# Nanobody designs against bacterial large ribosomal subunit protein uL18

Target, uL18: MAKTTSGLNQRKRRHIRVRKKVAGTSDRPRLSVFRSANHIYAQVIDDDNGNTIASASTVEADINQQKDGKTKVEIAAIVGKLAGERATEKGVNKVVFDRAGFKYHGRVKALAEGARKAGLDF

Starting nanobody, numbered sequentially: QVQLQESGGGLVQPGGSLRLSCAASGFISNVIVMSWVRQAPGEGREWVSDILVTNDATFYADSVKGRFTIARDNVKNTLYLLMDSLKSDDTAVYYCARSARRDDEDTREPEIHWGQGTQVTVSS

Structure prediction before any mutation:
């Protein structure tokens, strides 16, 4: 079901950060992290085709249920590992990591290390 | 100092529809996620929906999936929540939020800008 009310498809093309140092390809997709008040998201994105190959987040019930007794850093690692496992199942072994402007430590670092434990090379 | 203001709430019958809007009074840089959260009387805040700014990917709580749609309009700098098939359990104050990356190197948390809330009441 499309999630559109007005003109949002034109906006997606403007968010490609080609002047930035990080872009993915079909052969080496981009692993990106997003954080909100309630959730952390990992997405493996094919920038050539503009689609998401694999994703994981704390929205998922089985990850959300693990929040009891775990730190946010530990949960971020689980999210990263799951995203990496799903990417590997789709035949993706190599990615470029996009911190999405966050510093590389804490939850962002934990997510990235989880993805590496799942087998992603970056 | 940027403020977020929700509108569009009100009293509606079960099965009805509402569209909530959330306008920003100014520009907020580095926004990465926009969100809706709600709080029913006597309860804690319940996450409703997120939209990721870079690719417009949308996510919903199970309680609203299939009935609510999050959307945004960059030209108007406005976030929307389209609510269909409303139930009495949807009665709550609805808050919008924008999560932005901080420039402060000592802080690794996103900066969260909250709205003031709009009341939605579904009477049965």
């Amino acid at each position: 079901m499309a999630k559109t009310t007005s003109g949002l498809n034109q906006r997606k093309r403007r968010h490609i950060r080609v002047r930035k140092k990080v872009a993915g390809t079909s052969d080496r997709p981009r692993l990106s992290v997003f954080r909100s008040a309630n959730h952390i998201y990992a997405q493996v994105i094919d920038d050539d085709n503009g689609n998401t190959i694999a994703s994981a987040s704390t929205v998922e019930a089985d990850i959300n249920q693990q929040k009891d007794g775990k730190t946010k850093v530990e949960i971020a690692a689980i999210v990263g590992k799951l995203a990496g496992e799903r990417a590997t199942e789709k035949g993706v072994n190599k990615v470029v990591f996009d911190r999405a402007g966050f510093k590389y430590h804490g939850r962002v670092k934990a997510l990235a290390e989880g993805a590496r434990k799942a087998g992603l090379d970056f | 100092q940027v403020q977020l203001q929700e509108s569009g709430g009100g009293l509606v019958q079960p099965g009805g529809s509402l569209r909530l809007s959330c306008a920003a009074s100014g520009f907020i840089s580095n926004v990465i996620v926009m969100s809706w959260v709600r709080q029913a009387p006597g309860e804690g805040r319940e996450w409703v929906s997120d939209i990721l700014v870079t690719n417009d990917a949308t996510f919903y709580a199970d309680s609203v999936k299939g009935r609510f749609t999050i959307a945004r309009d960059n030209v108007k700098n406005t976030l929307y929540l389209l609510m269909d098939s409303l139930k009495s359990d949807d009665t709550a104050v609805y808050y919008c939020a924008r999560s932005a990356r901080r420039d402060d190197e000592d802080t690794r948390e996103p900066e969260i800008h909250w709205g003031q809330g709009t009341q939605v009441t579904v009477s049965s």

All structures and binding effects here are computed, not measured.

## D50N/N55L

The double mutation D50N/N55L is predicted to loosen the binder's hold greatly. In the starting design, binder Asp50 hydrogen-bonds to target Ser36 and Tyr41, and binder Asn55 to target Gln43. Asparagine removes the charge at 50, and a leucine side chain cannot hydrogen-bond. Either could matter, but the design cannot be placed reliably on the target. Neither mutation is kept.

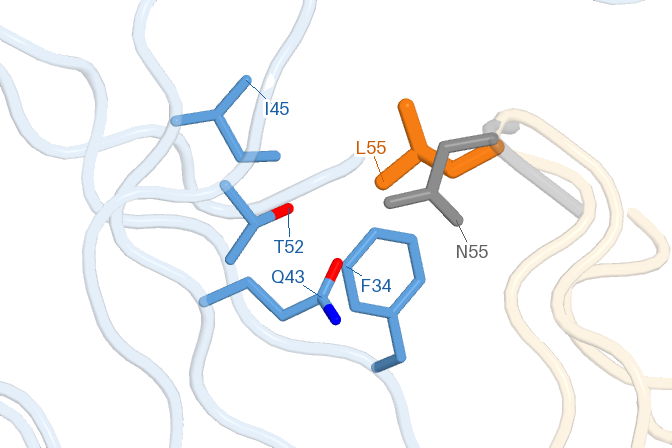
N55L on the earlier pose, near target Gln43 and Thr52, with the old side chain gray, the new orange and target residues blue. Dashes in these pictures mark polar contacts in a single prediction; the text goes by what most predictions agree on, which may be fewer bonds.

## I112L

Following I112L, predicted binding is about unchanged. Both side chains at this CDR3 position rest against target Ala37, although the pose shifts, suggesting that this small nonpolar contact tolerates either shape. The binder keeps Ile112.

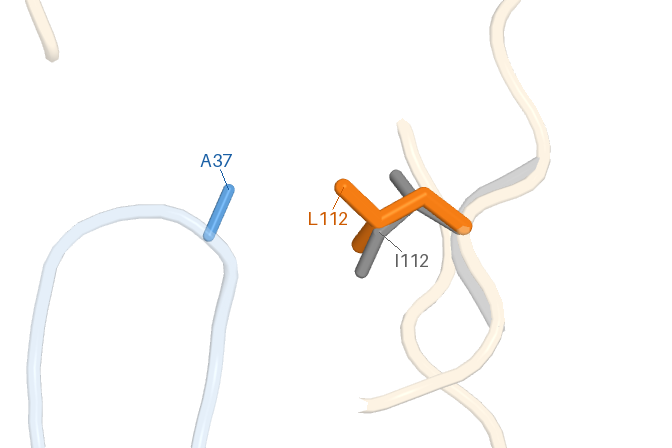
I112L beside target Ala37, with the old binder laid onto the new pose.

## F59L

F59L, compared with the best design so far, is predicted to reduce affinity sharply. Binder Phe59 in CDR2 lies against target Tyr41 and Val59, while the leucine design has no dependable pose. Leucine probably cannot cover that surface as a broad, flat ring does. Phenylalanine stays.

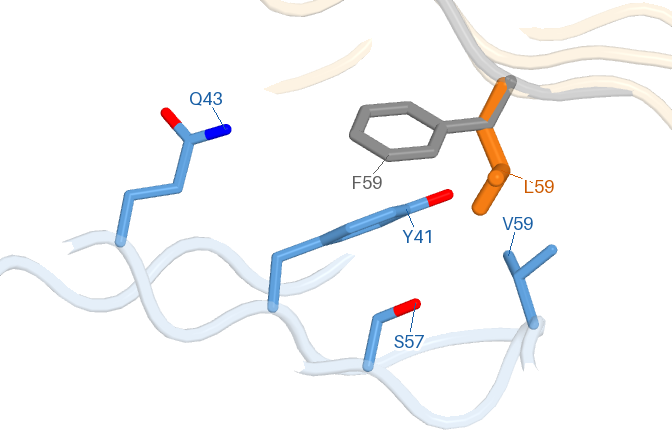
F59L on the earlier pose, near target Tyr41 and Val59.

## V33T/D50L/R101N

With V33T/D50L/R101N, the modelled hold is far looser. Beforehand, binder Val33 touches target Ser36 and binder Arg101 touches target Gly101; the new contacts are uncertain. Leucine cannot make binder Asp50's hydrogen bonds, a plausible cause that this combination does not isolate. All three mutations are dropped.

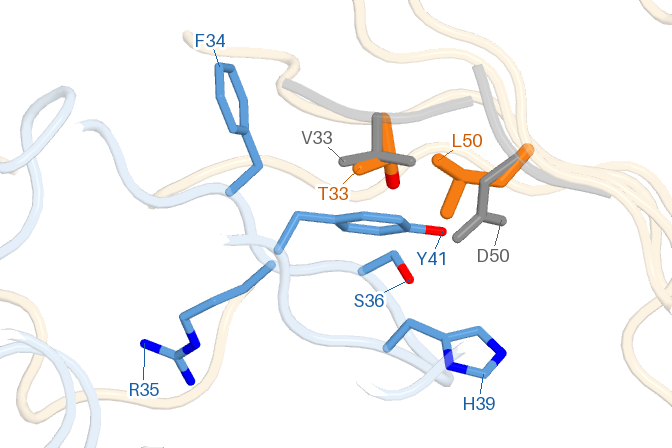
D50L and V33T on the earlier pose, near target Ser36 and Tyr41.

## I32L/S99T

Following I32L/S99T, the complex shows much the same computed binding. The pose shifts, but binder Leu32 in CDR1 meets target Phe102 as isoleucine does. Binder residue 99 only grazes target Arg35, Ser36 and Ala37, with threonine also brushing Phe102. Such similar contacts fit the outcome, and the starting design stands.

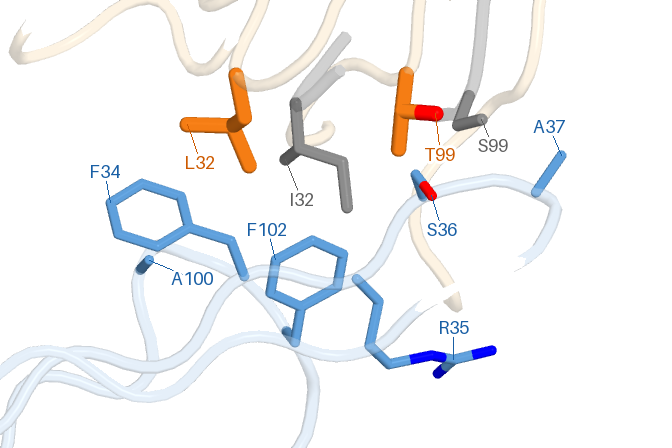
I32L and S99T near target Arg35, Ser36, Ala37 and Phe102.

## D50I/N55Q/E109Y

D50I/N55Q/E109Y is predicted to bind far more weakly than the best design so far. Binder Glu109 forms salt bridges with target Arg35 and Arg107, which neutral tyrosine cannot replace. The binder also loses its hydrogen-bonding group at 50 and lengthens the one at 55. No reliable pose emerges, the effects cannot be separated, and the design is set aside.

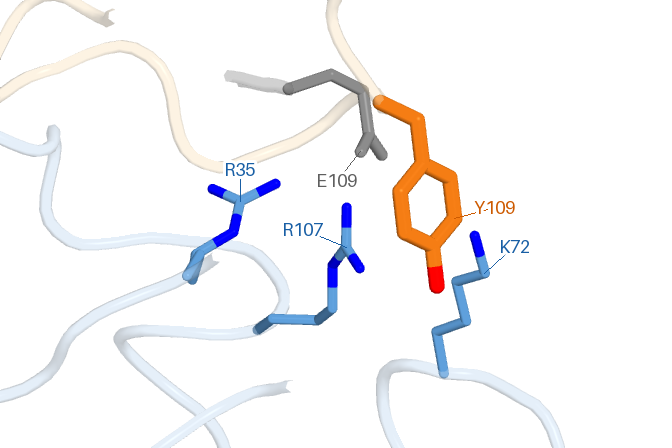
E109Y on the earlier pose, near target Arg35 and Arg107.

## R108D

The single mutation R108D tightens the predicted hold. Binder Arg108 touches and hydrogen-bonds to target His105. Aspartate trades this for salt bridges with target Arg35 and Arg107 and a hydrogen bond to the latter's backbone, while its own backbone still bonds to Arg35. Binder Ile32 also gains contact with target Phe34. A negative charge likely suits this basic patch better than another positive one. R108D is carried forward.

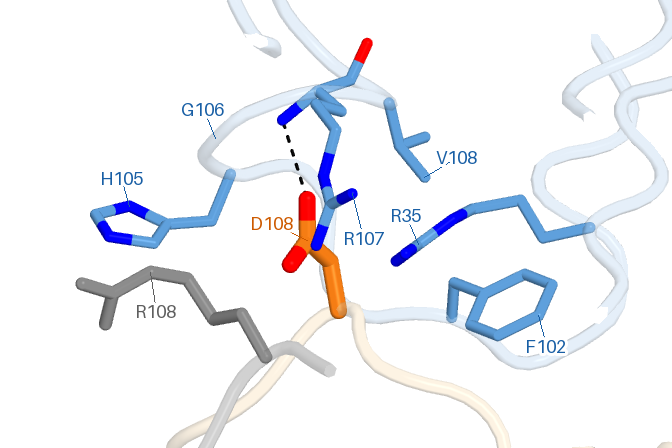
R108D among target Arg35, His105 and Arg107.

## D108H/P110Y

Following D108H/P110Y, modelled binding is impaired. Binder His108 loses aspartate's bonds to target Arg35 and Arg107, making a backbone-to-backbone hydrogen bond with target Lys103 instead. Binder Tyr110 contacts target Arg35 and Phe102, as proline does. Lost charge pairing is a likely explanation, though tyrosine's bulk may contribute. Neither is kept.

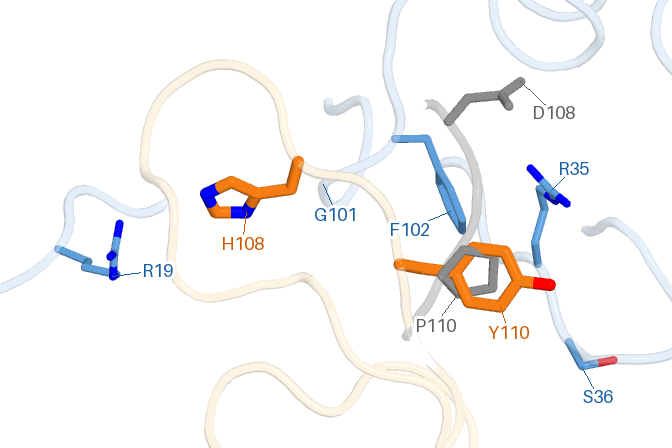
D108H and P110Y near target Arg35 and Phe102, with the old binder laid onto the new pose.

## I32L/T54V

I32L/T54V, compared with the R108D design, is predicted to enhance affinity. Binder Leu32 retains contact with target Phe34 and Phe102. At binder position 54, valine swaps a hydroxyl for a methyl and reaches target Ile45 as well as Phe34. A better match to this hydrophobic strand surface may explain the gain, although T54V is not tested alone. Both mutations are carried forward.

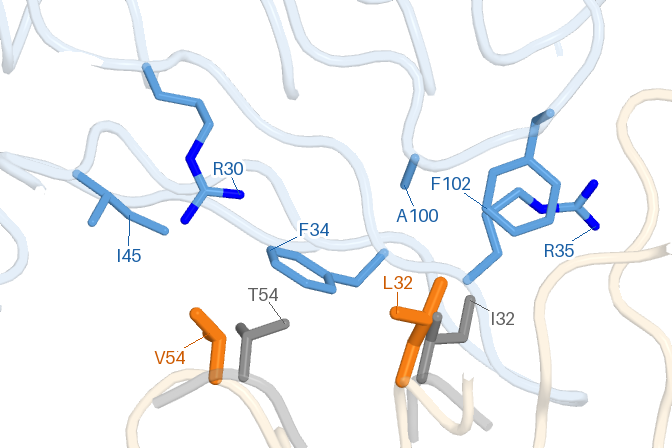
I32L and T54V near target Phe34, Ile45 and Phe102.

## L32V/E105Y/D108W

With L32V/E105Y/D108W, the expected hold is much looser. The shorter binder Val32 loses target Phe102, and binder Tyr105 gives up glutamate's salt bridge with target Arg19. Binder Trp108 spreads across target Arg35, Arg107 and nearby hydrophobic residues, but without salt bridges. Elsewhere, binder Val54, Asn55 and Arg101 lose contacts with target Phe34, Gln43 and Gly101, respectively. The added packing apparently cannot offset these losses, and nothing is kept.

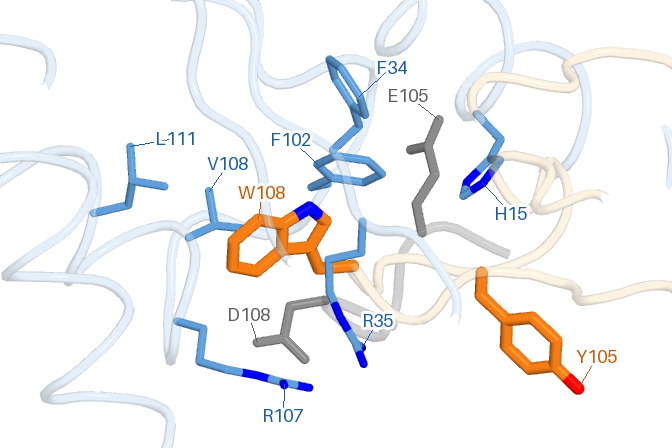
D108W and E105Y, with target Arg35, Phe102, Arg107, Val108 and Leu111.

## D50Q/L52H

Following D50Q/L52H, predicted binding is severely impaired. Binder Leu52 nestles among target Phe34, Tyr41 and Gln43, where a more polar histidine may fit poorly. Glutamine at binder position 50 is neutral and longer than aspartate, so it may miss target Ser36 and Tyr41. Without a trustworthy pose, both explanations are tentative. The design is dropped.

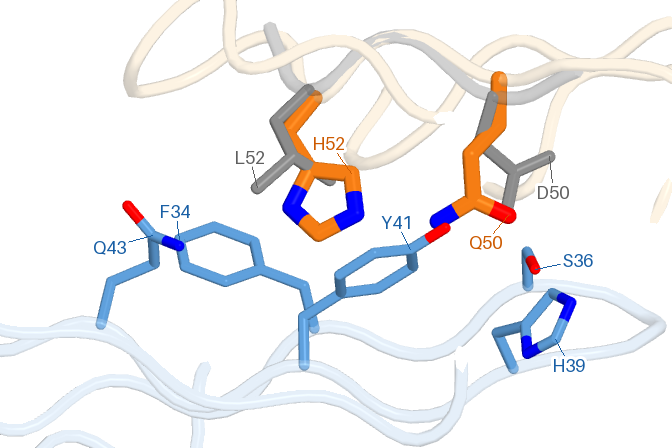
L52H and D50Q on the earlier pose, near target Phe34, Ser36 and Tyr41.

## D50S/V54L/R101Y

D50S/V54L/R101Y is predicted to cut affinity far below that of the best design so far. Serine may be too short for binder Asp50's hydrogen bonds, and leucine may crowd target Phe34 and Ile45. Tyrosine replaces an arginine lying against target Ala100 and Gly101. The placement is too uncertain to single out a cause, and none is retained.

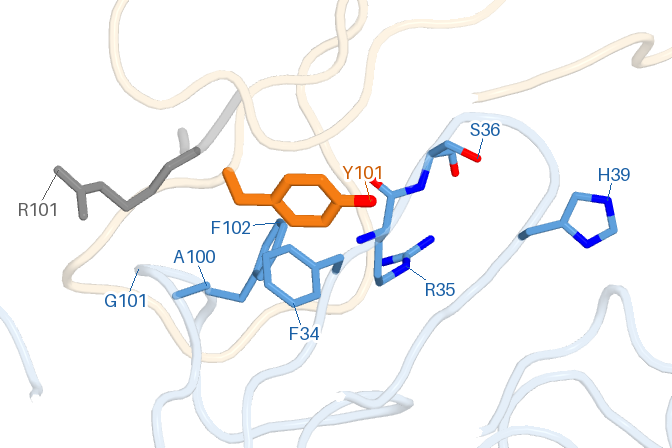
R101Y on the earlier pose, near target Ala100, Gly101 and Phe102.

## L52H/E105F/T107I

The combination L52H/E105F/T107I leaves the computed hold far looser. It puts a polar ring in binder Leu52's largely aromatic site and removes the charge pairing binder Glu105 with target Arg19. Binder Thr107 bonds to target Lys103 through their backbones, so that contact says little about isoleucine's effect. No convincing pose is found, and the mutations are discarded.

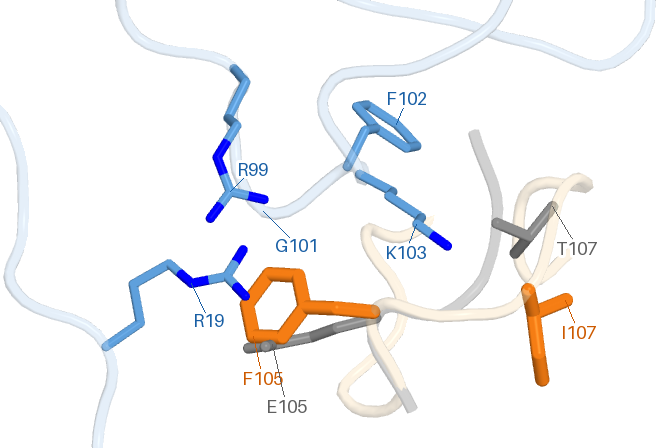
E105F and T107I on the earlier pose, near target Arg19 and Lys103.

## F59Y/R101P/R102K

Following F59Y/R101P/R102K, the complex shows improved predicted binding. Binder Tyr59 keeps a ring against target Tyr41 and Val59 and adds a hydrogen bond to target Gln43. Binder Pro101 meets target Gly101 and Phe102, whereas arginine meets Ala100 and Gly101. Binder residue 102 goes from grazing target Gly101 to no lasting contact, and binder Asp108 gains packing against target Gly106 and Arg107. The added hydroxyl and a stiffer CDR3 may both help. All three mutations are carried forward.

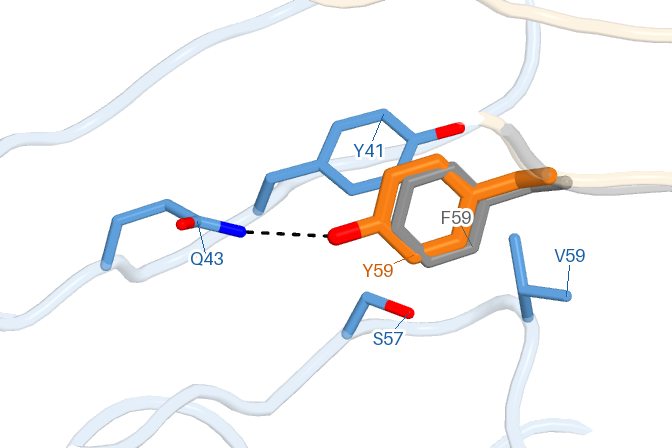
F59Y beside target Tyr41, Gln43 and Val59.

## E109W/P110W

E109W/P110W, compared with the best design so far, is predicted to reduce affinity. Binder Trp109 forfeits the salt bridges to target Arg35 and Arg107 and only skims Phe102. Binder Trp110 adds contact with target Phe34 and a hydrogen bond to the Arg35 backbone, but binder Asp108 loses its hydrogen bonds to both arginines. The polar losses seem to outweigh the gains, and neither mutation is kept.

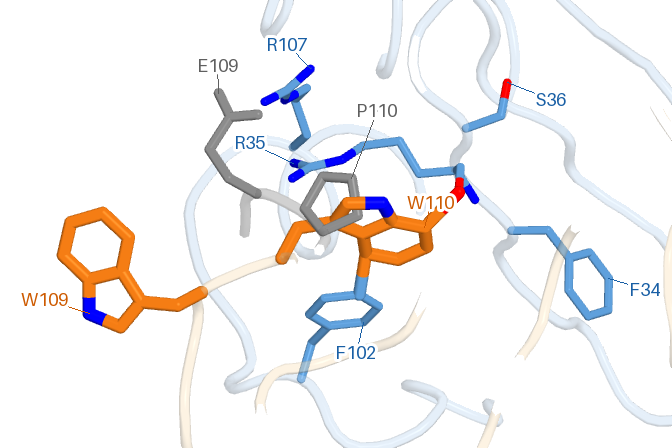
P110W and E109W near target Phe34, Arg35, Phe102 and Arg107.

## I32L/T54V/F59Y/R101P/R102K/R108D

The best design overall has a confidently modelled interface and is predicted to bind far better than the start: QVQLQESGGGLVQPGGSLRLSCAASGFISNVLVMSWVRQAPGEGREWVSDILVVNDATYYADSVKGRFTIARDNVKNTLYLLMDSLKSDDTAVYYCARSAPKDDEDTDEPEIHWGQGTQVTVSS

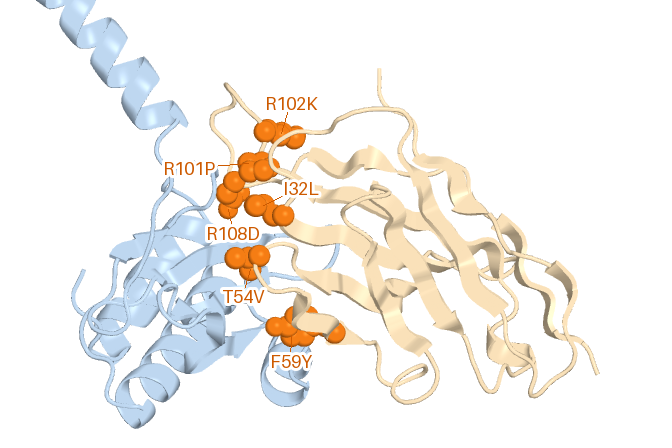
The final complex, with the target pale blue, the binder pale orange and side chains that differ from the start as orange spheres.

The predictions favor acidic side chains at binder positions 108 and 109, facing target Arg35 and Arg107, with the clearest evidence for Asp108. They favor medium-sized aliphatic residues at binder positions 32, 52 and 54 around target Phe34, and an aromatic ring at binder position 59 against target Tyr41, where tyrosine can also reach Gln43. Binder Asp50 and Asn55 supply hydrogen bonds beside this packing.

They argue against trading the ring at 59 for leucine, or the CDR3 acids for aromatic residues. Replacing binder Asp50 or putting histidine at 52 is also best avoided: every such design has far weaker predicted binding, though always in combination with other mutations.